# A seminar walk through a nanobody interface on a transposase domain

How does a small protein hold on to a surface where greasy side chains sit right beside charged ones? Each charge needs a partner of opposite sign, and each greasy patch needs to be covered, often by neighboring residues of the same loop. That was the problem posed by the target here, an N-terminal domain-containing protein of the IS111A/IS1328/IS1533 transposase family, from a termite gut metagenome. The binder was a nanobody, a single antibody domain that makes contact mainly through three loops, CDR1, CDR2 and CDR3. Every structure and every outcome below was computed, not measured: a prediction model judged each interface, and whether any of these designs really binds is unknown.

Target sequence: MKKIIMGMDVSKQSVDVCVIFGDDILLEKQISNTISCIESFLQSFLKKHSFSVSDVLVCAEYTGKYTYPLCPSCRKVGVDLWLEPLRY

Starting nanobody sequence: EVQLVESGGGLVQPGGSLRLSCTTSTSILRFNALGWYRQAPGKQRELVASILGRGNTEYADSMKGRFTISRDNARNTVFLEMNNLTTEDTAVYYCNALRYSYSDPDEDYWGQGTQVTVSS

The predicted pose of the binder on its target:
Amino acid sequence: MKKIIMGMDVSKQSVDVCVIFGDDILLEKQISNTISCIESFLQSFLKKHSFSVSDVLVCAEYTGKYTYPLCPSCRKVGVDLWLEPLRY
Amino acid sequence: EVQLVESGGGLVQPGGSLRLSCTTSTSILRFNALGWYRQAPGKQRELVASILGRGNTEYADSMKGRFTISRDNARNTVFLEMNNLTTEDTAVYYCNALRYSYSDPDEDYWGQGTQVTVSS
């Protein structure tokens, strides 16, 4: 079971992040939708807290090209990513 | 300006116990995380324990079972109970308060530190 769930709402230029640990909403933050900013956010979070890459699941809805920075960022850091298909 | 004041450090024999206190100049409820870090000579500062907004705690693996973090919201104080201390626990212990900001830089406050020395 993943201890940290990171919900990411991806837009053209930004990502709205909500990080959940148990019943705590640990943070809500807006970051730039770039590989470097997403990677820096993930690495800074892991450095500040006691969690490892295996404790983290990033969740986002697939929105086409705007989700493209998310996969390489998560792969570089080593966290699991779940892209939920949109429903009609 | 947020100020953090640590107390409770000192000299203790191996196997002994200490309780560290950190009092903040503002409500601790405004922070997303409050915790303790330590830095031994020649080593990098490392997380010891942290307590989050609704009371969930995190501990570094090496401190698990020996250390307990807690807080008193009414007195704006965070505690670290340290048991079964060894010479490897000798370090300066720092209180830290962290507030994440949505679109602004995070607020990250540190105390001046309190020395813990474990020696026979």
């Amino acid at each position: 079971m993943k201890k940290i769930i990171m919900g990411m709402d991806v837009s053209k230029q930004s990502v709205d992040v909500c990080v959940i640990f148990g019943d705590d909403i640990l943070l809500e933050k807006q970051i730039s939708n770039t590989i470097s900013c997403i990677e820096s956010f993930l690495q800074s979070f892991l450095k500040k807290h006691s969690f490892s890459v295996s404790d983290v699941l990033v969740c986002a809805e697939y929105t086409g090209k705007y989700t493209y920075p998310l996969c390489p960022s998560c792969r570089k850091v080593g966290v699991d990513l779940w892209l939920e298909p949109l429903r009609y | 300006e947020v100020q953090l004041v640590e107390s409770g450090g000192g000299l203790v024999q191996p196997g002994g116990s200490l309780r560290l206190s950190c009092t903040t100049s503002t409500s601790i409820l405004r922070f997303n995380a409050l915790g303790w870090y330590r830095q031994a000579p020649g080593k990098q500062r490392e997380l010891v324990a942290s307590i989050l907004g609704r009371g969930n705690t995190e501990y570094a693996d090496s401190m698990k079972g020996r250390f307990t973090i807690s807080r008193d919201n009414a007195r704006n104080t965070v505690f670290l109970e340290m048991n079964n201390l060894t010479t490897e626990d000798t370090a300066v212990y720092y209180c830290n308060a962290l507030r994440y900001s949505y679109s602004d830089p995070d607020e990250d406050y540190w105390g001046q530190g309190t020395q813990v020395t474990v020696s026979s």

Residues are numbered sequentially along each chain, not by an antibody scheme. On the target, the site ran from Phe21 through the acidic Asp23 and Asp24 to a strand holding Leu26, Leu27, Glu28, Lys29 and Gln30, with Lys48, His49, Ser50 and Phe51 alongside. In the starting model, the binder's CDR2 lay over the Phe21 to Leu26 stretch and the His49 to Phe51 stretch, while CDR3 covered the strand and both lysines. This starting design was the first reference. Each step below changed the reference of the moment, and substitutions were carried forward only when the text says so.

Step 1. The substitution was p.Leu52Ala, in CDR2 of the binder. It was predicted to weaken binding severely, so the reference stayed as it was. Leu52 had packed against the target's Phe21 and Leu26. The model settled on no reliable arrangement for the variant, so its new contacts cannot be read. A likely reason is that alanine was too small to cover those greasy residues.

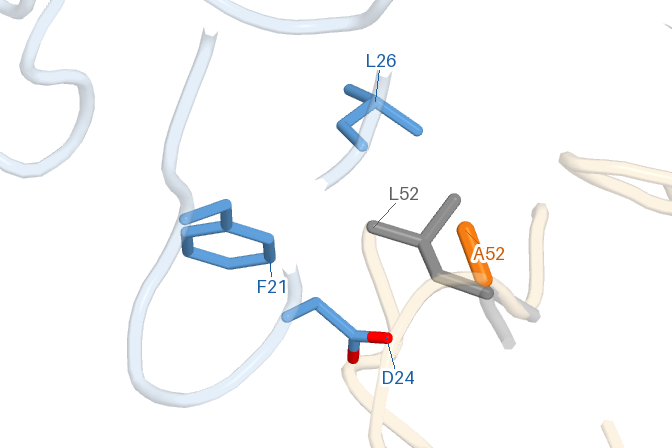
Close-up of p.Leu52Ala laid onto the earlier design's pose, with the old side chain in gray, the new one in orange and the target's Phe21, Asp24 and Leu26 in blue. Each close-up shows one of several predicted models, with close polar atoms joined by dashes; the text goes by what most predictions agree on, which may be fewer bonds.

Step 2. Two substitutions came together, p.Arg54His in CDR2 and p.Ser101Asp in CDR3. The pair was computed to be highly unfavorable, and neither was kept. Arg54 had packed on the target's Asp23 and Asp24, with hydrogen bonds to that stretch, while the backbone of Ser101 had bonded to Lys29. The variant's placement was too uncertain to interpret. An aspartate near a lysine looks reasonable on charge alone, so the contacts do not explain the result, and the two changes cannot be separated.

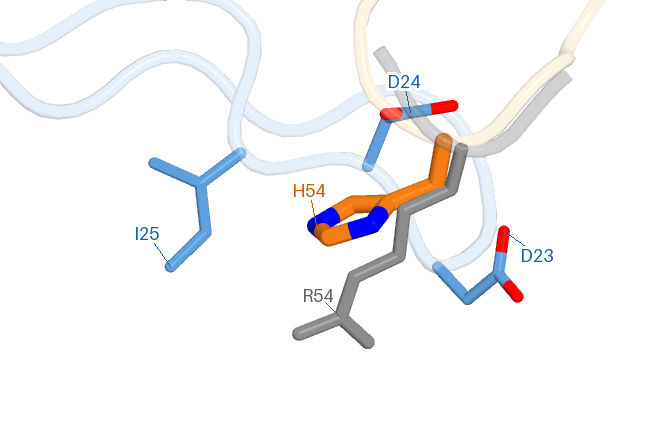
Close-up of p.Arg54His laid onto the earlier design's pose, with the target's Asp23, Asp24 and Ile25.

Step 3. Next came p.Asp106Thr, in CDR3. The complex was predicted to be strongly destabilized, and the reference did not change. Asp106 had formed a salt bridge with the target's Lys29. Threonine carries no charge, so the lysine probably lost its partner, though the model gave no dependable view of what replaced it.

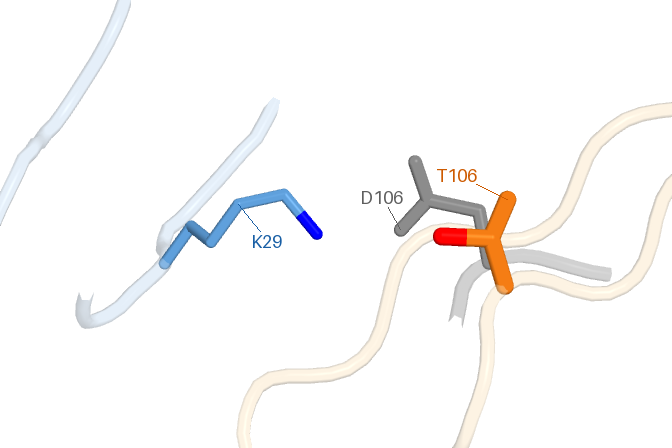
Close-up of p.Asp106Thr laid onto the earlier design's pose, with the target's Lys29.

Step 4. This step joined p.Glu58Thr in CDR2 with p.Tyr100Trp in CDR3. Together they were predicted to bind far worse, and both were dropped. Glu58 had hydrogen-bonded to the target's His49 and Ser50 and packed along His49 to Phe51. Tyr100 had covered Leu26 and Leu27 and bonded to His49. Tryptophan is aromatic but lacks tyrosine's hydroxyl, which may have mattered. With no trustworthy pose, however, the blame cannot be divided.

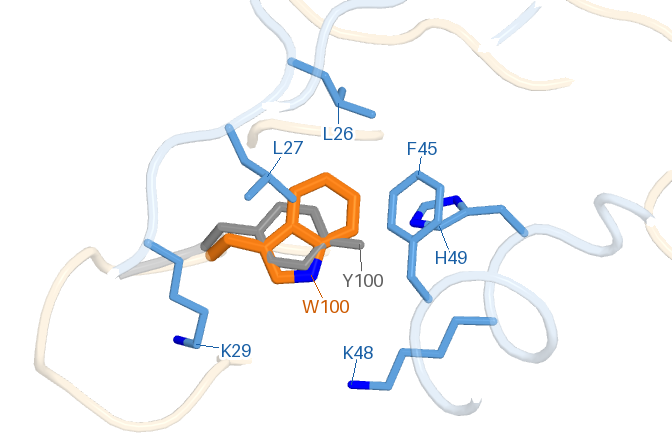
Close-up of p.Tyr100Trp, with the target's Leu26, Leu27, Lys29, Phe45, Lys48 and His49.

Step 5. The substitution p.Asp108Gln, also in CDR3, was tried alone. Binding was predicted to weaken greatly, and the reference stood. Asp108 had made a salt bridge with the target's Lys48. Glutamine is polar but neutral, so the likeliest loss was the charge pairing. The variant's own contacts could not be resolved.

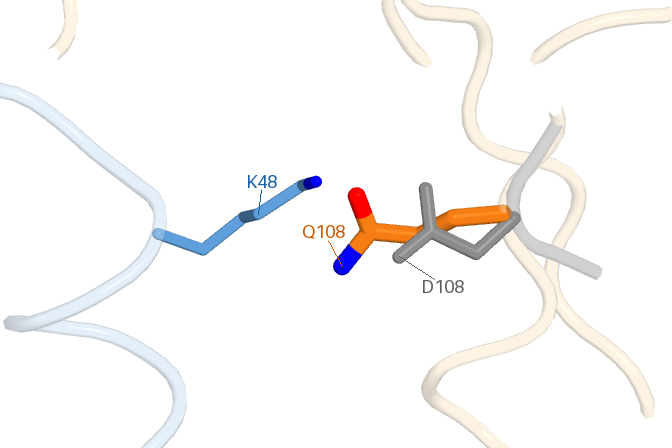
Close-up of p.Asp108Gln laid onto the earlier design's pose, with the target's Lys48.

Step 6. Here p.Tyr100Glu was tested by itself. It was computed to be very unfavorable and was not adopted. The tyrosine had combined greasy contact with the target's Leu26 and Leu27 and a hydrogen bond to His49. Glutamate offers a charge where an aromatic ring had met two leucines, a poor match by polarity. No firm arrangement emerged to show where it went.

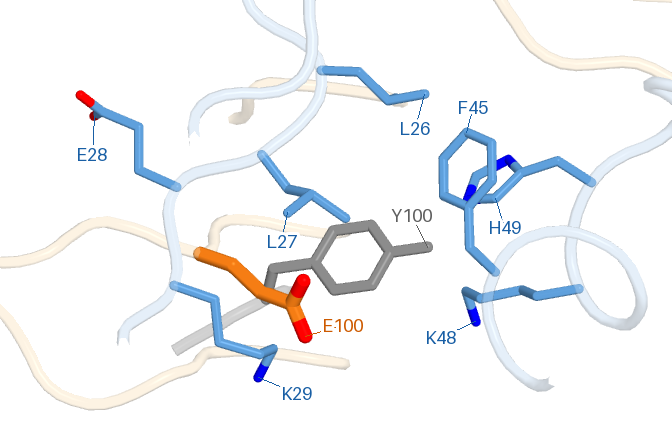
Close-up of p.Tyr100Glu, with the target's Leu26, Leu27, Glu28, Lys29, Phe45, Lys48 and His49.

Step 7. The same position then received p.Tyr100Phe, which keeps the ring and removes only the hydroxyl. Even so, it was predicted to bind far worse, and the reference kept its tyrosine. Phenylalanine could still suit the target's Leu26 and Leu27, but it cannot make the side-chain hydrogen bond to His49. As a lone change, it suggests that the hydroxyl mattered, although the uncertain pose prevents a direct check.

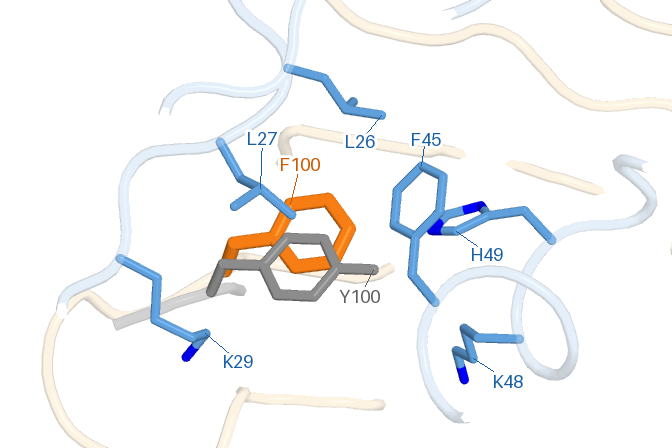
Close-up of p.Tyr100Phe, with the target's Leu26, Leu27, Lys29, Phe45, Lys48 and His49.

Step 8. Two more aspartates were introduced, p.Tyr59Asp in CDR2 and p.Tyr100Asp in CDR3. The complex was predicted to be heavily destabilized, and neither was carried forward. Tyr59 had only grazed the target's Ser50, whereas Tyr100 had its contacts with Leu26, Leu27 and His49. A short, charged side chain probably served the leucines poorly. Still, the pair was never split, and the model offered no clear new interface.

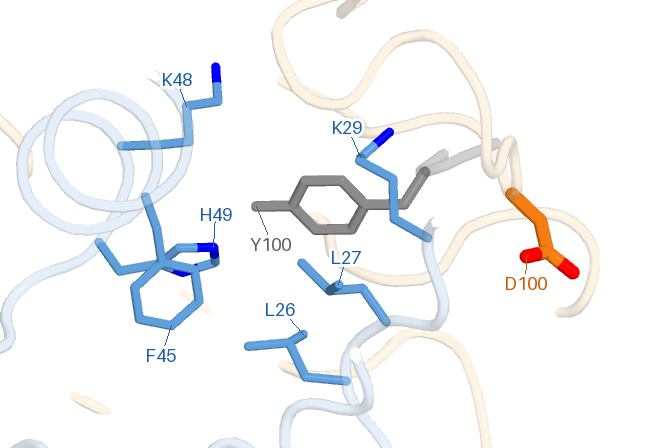
Close-up of p.Tyr100Asp laid onto the earlier design's pose, with the target's Leu26, Leu27, Lys29, Phe45, Lys48 and His49.

Step 9. In CDR3, p.Asp104Tyr was combined with p.Asp106Glu. The pair was predicted to weaken binding, though less drastically than the changes before it, and the reference was retained. This time the pose was readable. Tyr104 gained a backbone hydrogen bond to the target's Lys29, where Asp104 had made only slight contact. Glu106 lost the salt bridge to Lys29 and packed on Lys48 instead. That lost charge pair may explain the drop: the acid was still there, but one carbon longer and no longer paired with Lys29.

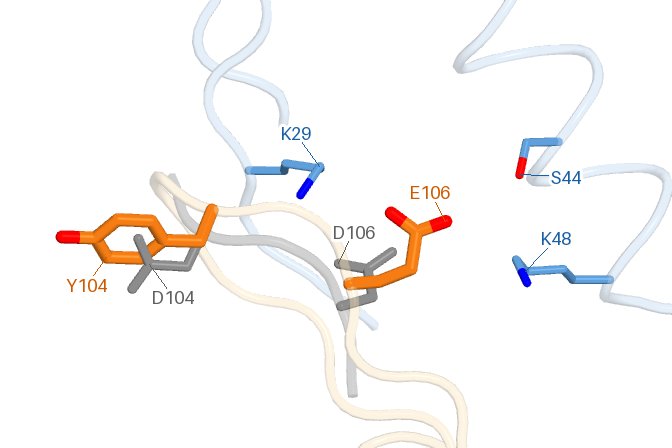
Close-up of p.Asp106Glu and p.Asp104Tyr, with the target's Lys29, Ser44 and Lys48.

Step 10. The next pair was p.Tyr102Trp and p.Asp104Tyr, both in CDR3. It was computed to be unfavorable, and the reference remained unchanged. Tyr102 had hydrogen-bonded to the target's Asp16 and packed on Glu28, Lys29 and Gln30. Trp102 kept that packing, added contact with Asp16 and preserved the backbone pairing with Gln30, but lost the side-chain bond to Asp16. Loss of the hydroxyl is a plausible cause, but Tyr104, which still did little at Lys29, may have contributed.

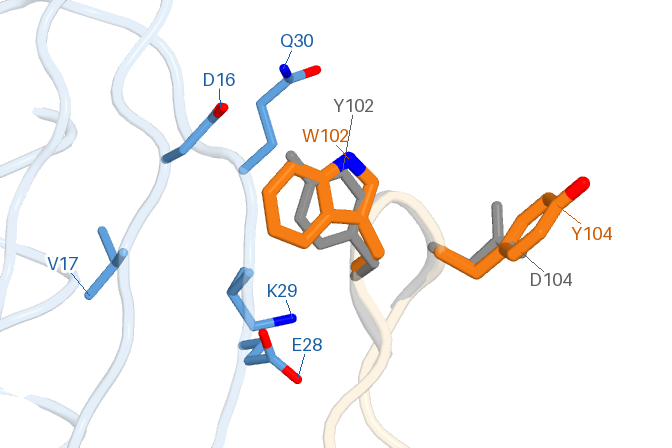
Close-up of p.Tyr102Trp and p.Asp104Tyr, with the target's Asp16, Val17, Glu28, Lys29 and Gln30.

Step 11. The substitution p.Leu98Arg placed a positive charge in CDR3. It was predicted to bind worse and was left out. Leu98 had packed on the target's Lys48. Arg98 still packed there and gained a hydrogen bond to that residue's backbone, but it also brought like charge close to the lysine. Repulsion is the natural inference, and it seems to have outweighed the new bond, as well as a new salt bridge from the binder's Asp106 to Lys48.

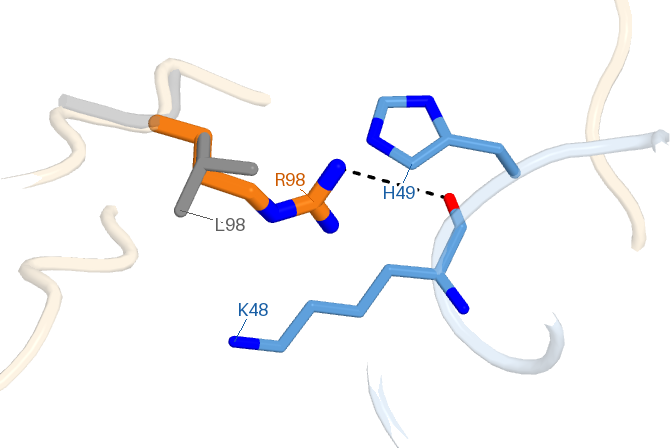
Close-up of p.Leu98Arg, with the target's Lys48 and His49.

Step 12. In CDR2, p.Arg54Gly and p.Asn56Ser were made together. Binding was predicted to be about the same, and the reference was not replaced. Gly54 gave up nearly all of arginine's contact with the target's Asp23 and Asp24. Ser56 still packed on Phe21 but lost asparagine's hydrogen bonds to those aspartates. Elsewhere, Asp106 took up a salt bridge with Lys48 as Asp108 let its own go. That exchange kept the lysine's charge matched, which may have helped offset the losses.

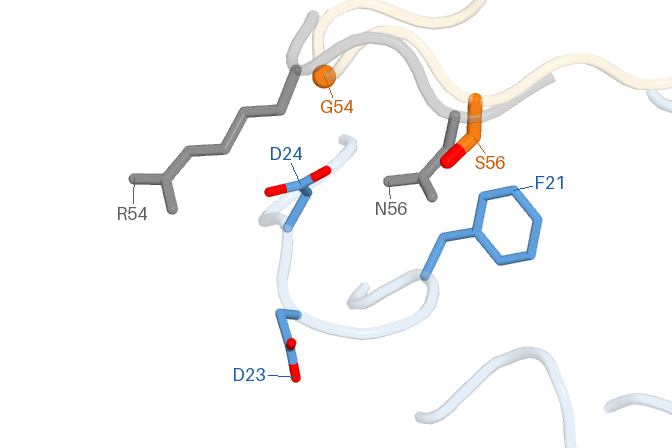
Close-up of p.Asn56Ser and p.Arg54Gly, with the target's Phe21, Asp23 and Asp24.

Step 13. A single CDR3 substitution, p.Ser101Gly, followed. It was predicted to strengthen binding, and the design carrying it became the new reference. The backbone hydrogen bond to the target's Lys29 was present before and after, so the serine side chain had not been needed for it. The backbone of the binder's Asn56 also gained a bond to Asp24. Glycine's small size may have let the loop settle more easily, but the contacts alone do not prove it.

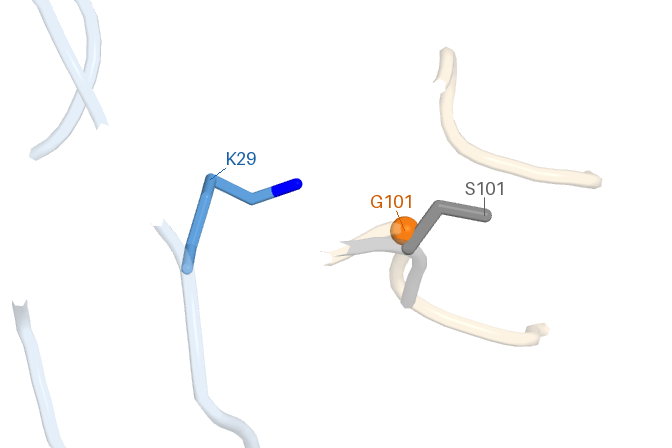
Close-up of p.Ser101Gly, with the target's Lys29.

Step 14. On that reference, p.Gly101Leu was paired with p.Asp106Tyr. The combination was predicted to bind far worse, so Gly101 and Asp106 both stayed. Gly101 had supplied the backbone bond to the target's Lys29, and Asp106 the salt bridge to the same residue. Tyrosine is neutral, so loss of the charge pair is a fair suspicion. The bulk of leucine could also have hurt, and the unresolved pose does not say which.

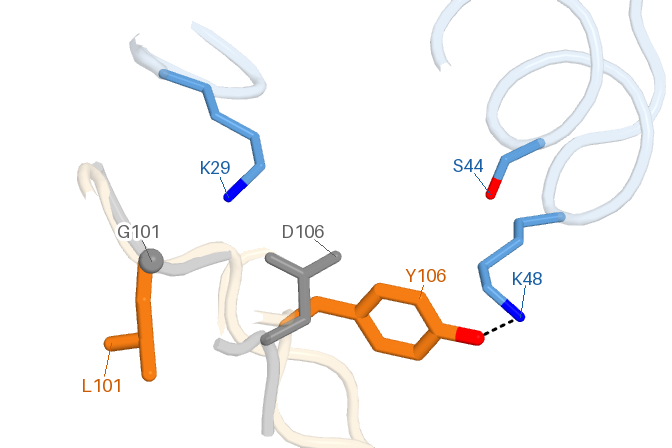
Close-up of p.Gly101Leu and p.Asp106Tyr, with the target's Lys29, Ser44 and Lys48.

Step 15. The substitution p.Ala33Val was made in CDR1. The complex was predicted to be stabilized, and Val33 joined Gly101 in the reference. Ala33 had made no steady contact with the target, whereas Val33 packed on His49. The larger greasy side chain probably filled space that alanine had left open. Tyr37 also gained a side-chain bond to Lys48, and Asn56 one to the backbone of Phe21.

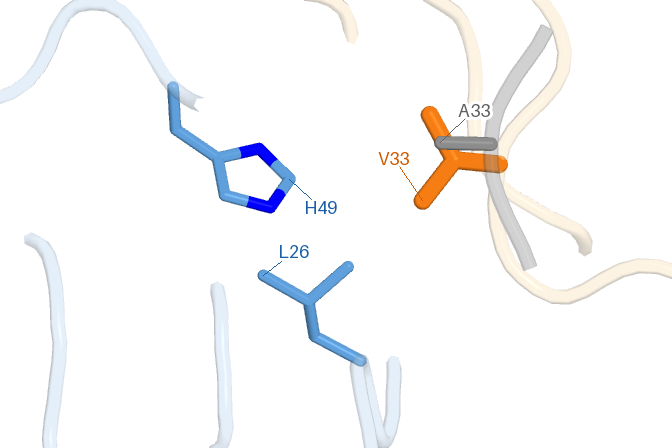
Close-up of p.Ala33Val, with the target's Leu26 and His49.

Step 16. Now p.Leu52Ala returned, on a reference that held Val33 and Gly101. This time it was computed to be roughly neutral, and Leu52 was kept. Ala52 lost the packing on the target's Phe21 and Leu26 and touched only Asp24, while Tyr100 also lost its contact with Leu26. Val33, however, now packed on Leu26. That neighboring greasy contact may have partly made up for the smaller side chain, which would fit the milder result than in step 1.

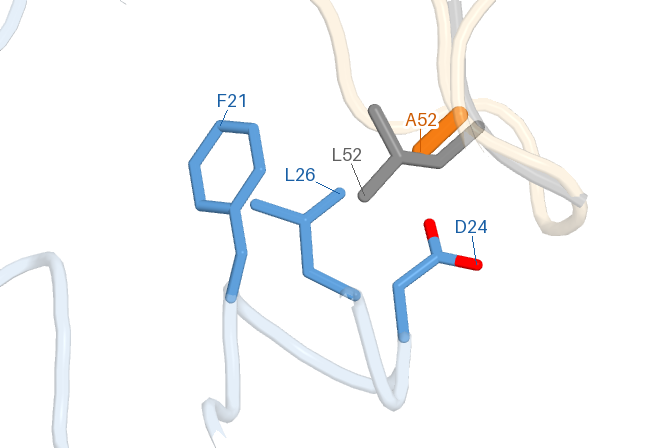
Close-up of p.Leu52Ala, with the target's Phe21, Asp24 and Leu26.

Step 17. Two CDR2 substitutions were made at once, p.Gly53Arg and p.Glu58Asn. The pair was predicted to bind better, and both entered the reference. Arg53 kept the backbone hydrogen bond to the target's Asp24, with no new side-chain contact seen. Asn58 gave up glutamate's bonds to His49 and to the backbone of Ser50, but bonded to the backbone of His49 and packed on Phe21 and Phe51. Val33 also reached Leu26, and Tyr100 packed on His49. A neutral side chain may suit the two phenylalanines better than a charged one, but the pair was not separated, so neither change can claim the gain.

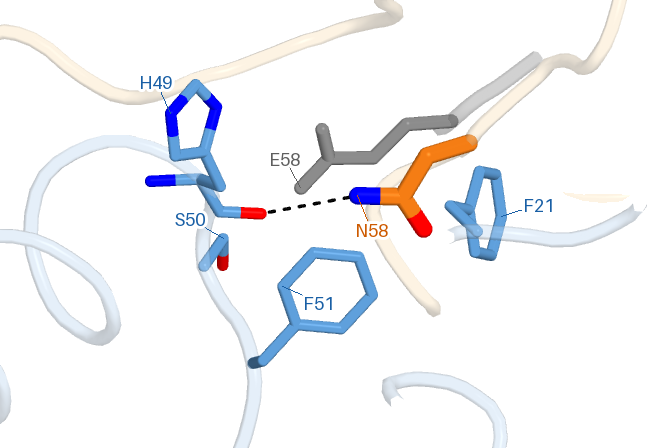
Close-up of p.Glu58Asn, with the target's Phe21, His49, Ser50 and Phe51.

That reference was the best design overall. It carried p.Ala33Val, p.Gly53Arg, p.Glu58Asn and p.Ser101Gly, and was predicted to bind far better than the starting nanobody, with a confidently modelled interface.

Final nanobody sequence: EVQLVESGGGLVQPGGSLRLSCTTSTSILRFNVLGWYRQAPGKQRELVASILRRGNTNYADSMKGRFTISRDNARNTVFLEMNNLTTEDTAVYYCNALRYGYSDPDEDYWGQGTQVTVSS

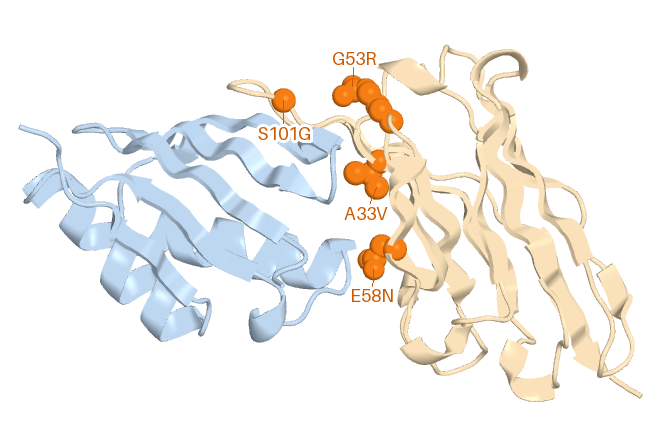
The whole final complex, with the target in pale blue, the binder in pale orange and the side chains that differ from the start as orange spheres.

What, then, did this target want from a binder? The predictions favored a tyrosine at position 100 above all, a ring for the target's Leu26 and Leu27 with a hydroxyl for His49. Every replacement tried there fared far worse, including phenylalanine alone. They also favored aspartates at 106 and 108, facing Lys29 and Lys48. Neutral replacements did badly when tested alone, and the longer glutamate at 106 did worse in a pair. Near Lys48, position 98 preferred a greasy leucine to a positive arginine. Tyrosine at 102 looked better than tryptophan, with the doubt that Asp104 changed at the same time.

Around the greasy patch, the predictions favored valine over alanine at 33. Leucine at 52 was a sound choice whose importance depended on its neighbors. At 101, glycine did better than serine, while aspartate and leucine failed only in company with other changes. Arginine at 53 with asparagine at 58 worked as a pair. Positions 54 and 56 were less clear: losing both side chains' polar contacts together cost little, yet histidine at 54 was part of a pair that failed. The computed lesson was to match each lysine with an aspartate, cover the leucines and phenylalanines, and avoid placing positive charge beside Lys48 or trading away the hydroxyl of Tyr100.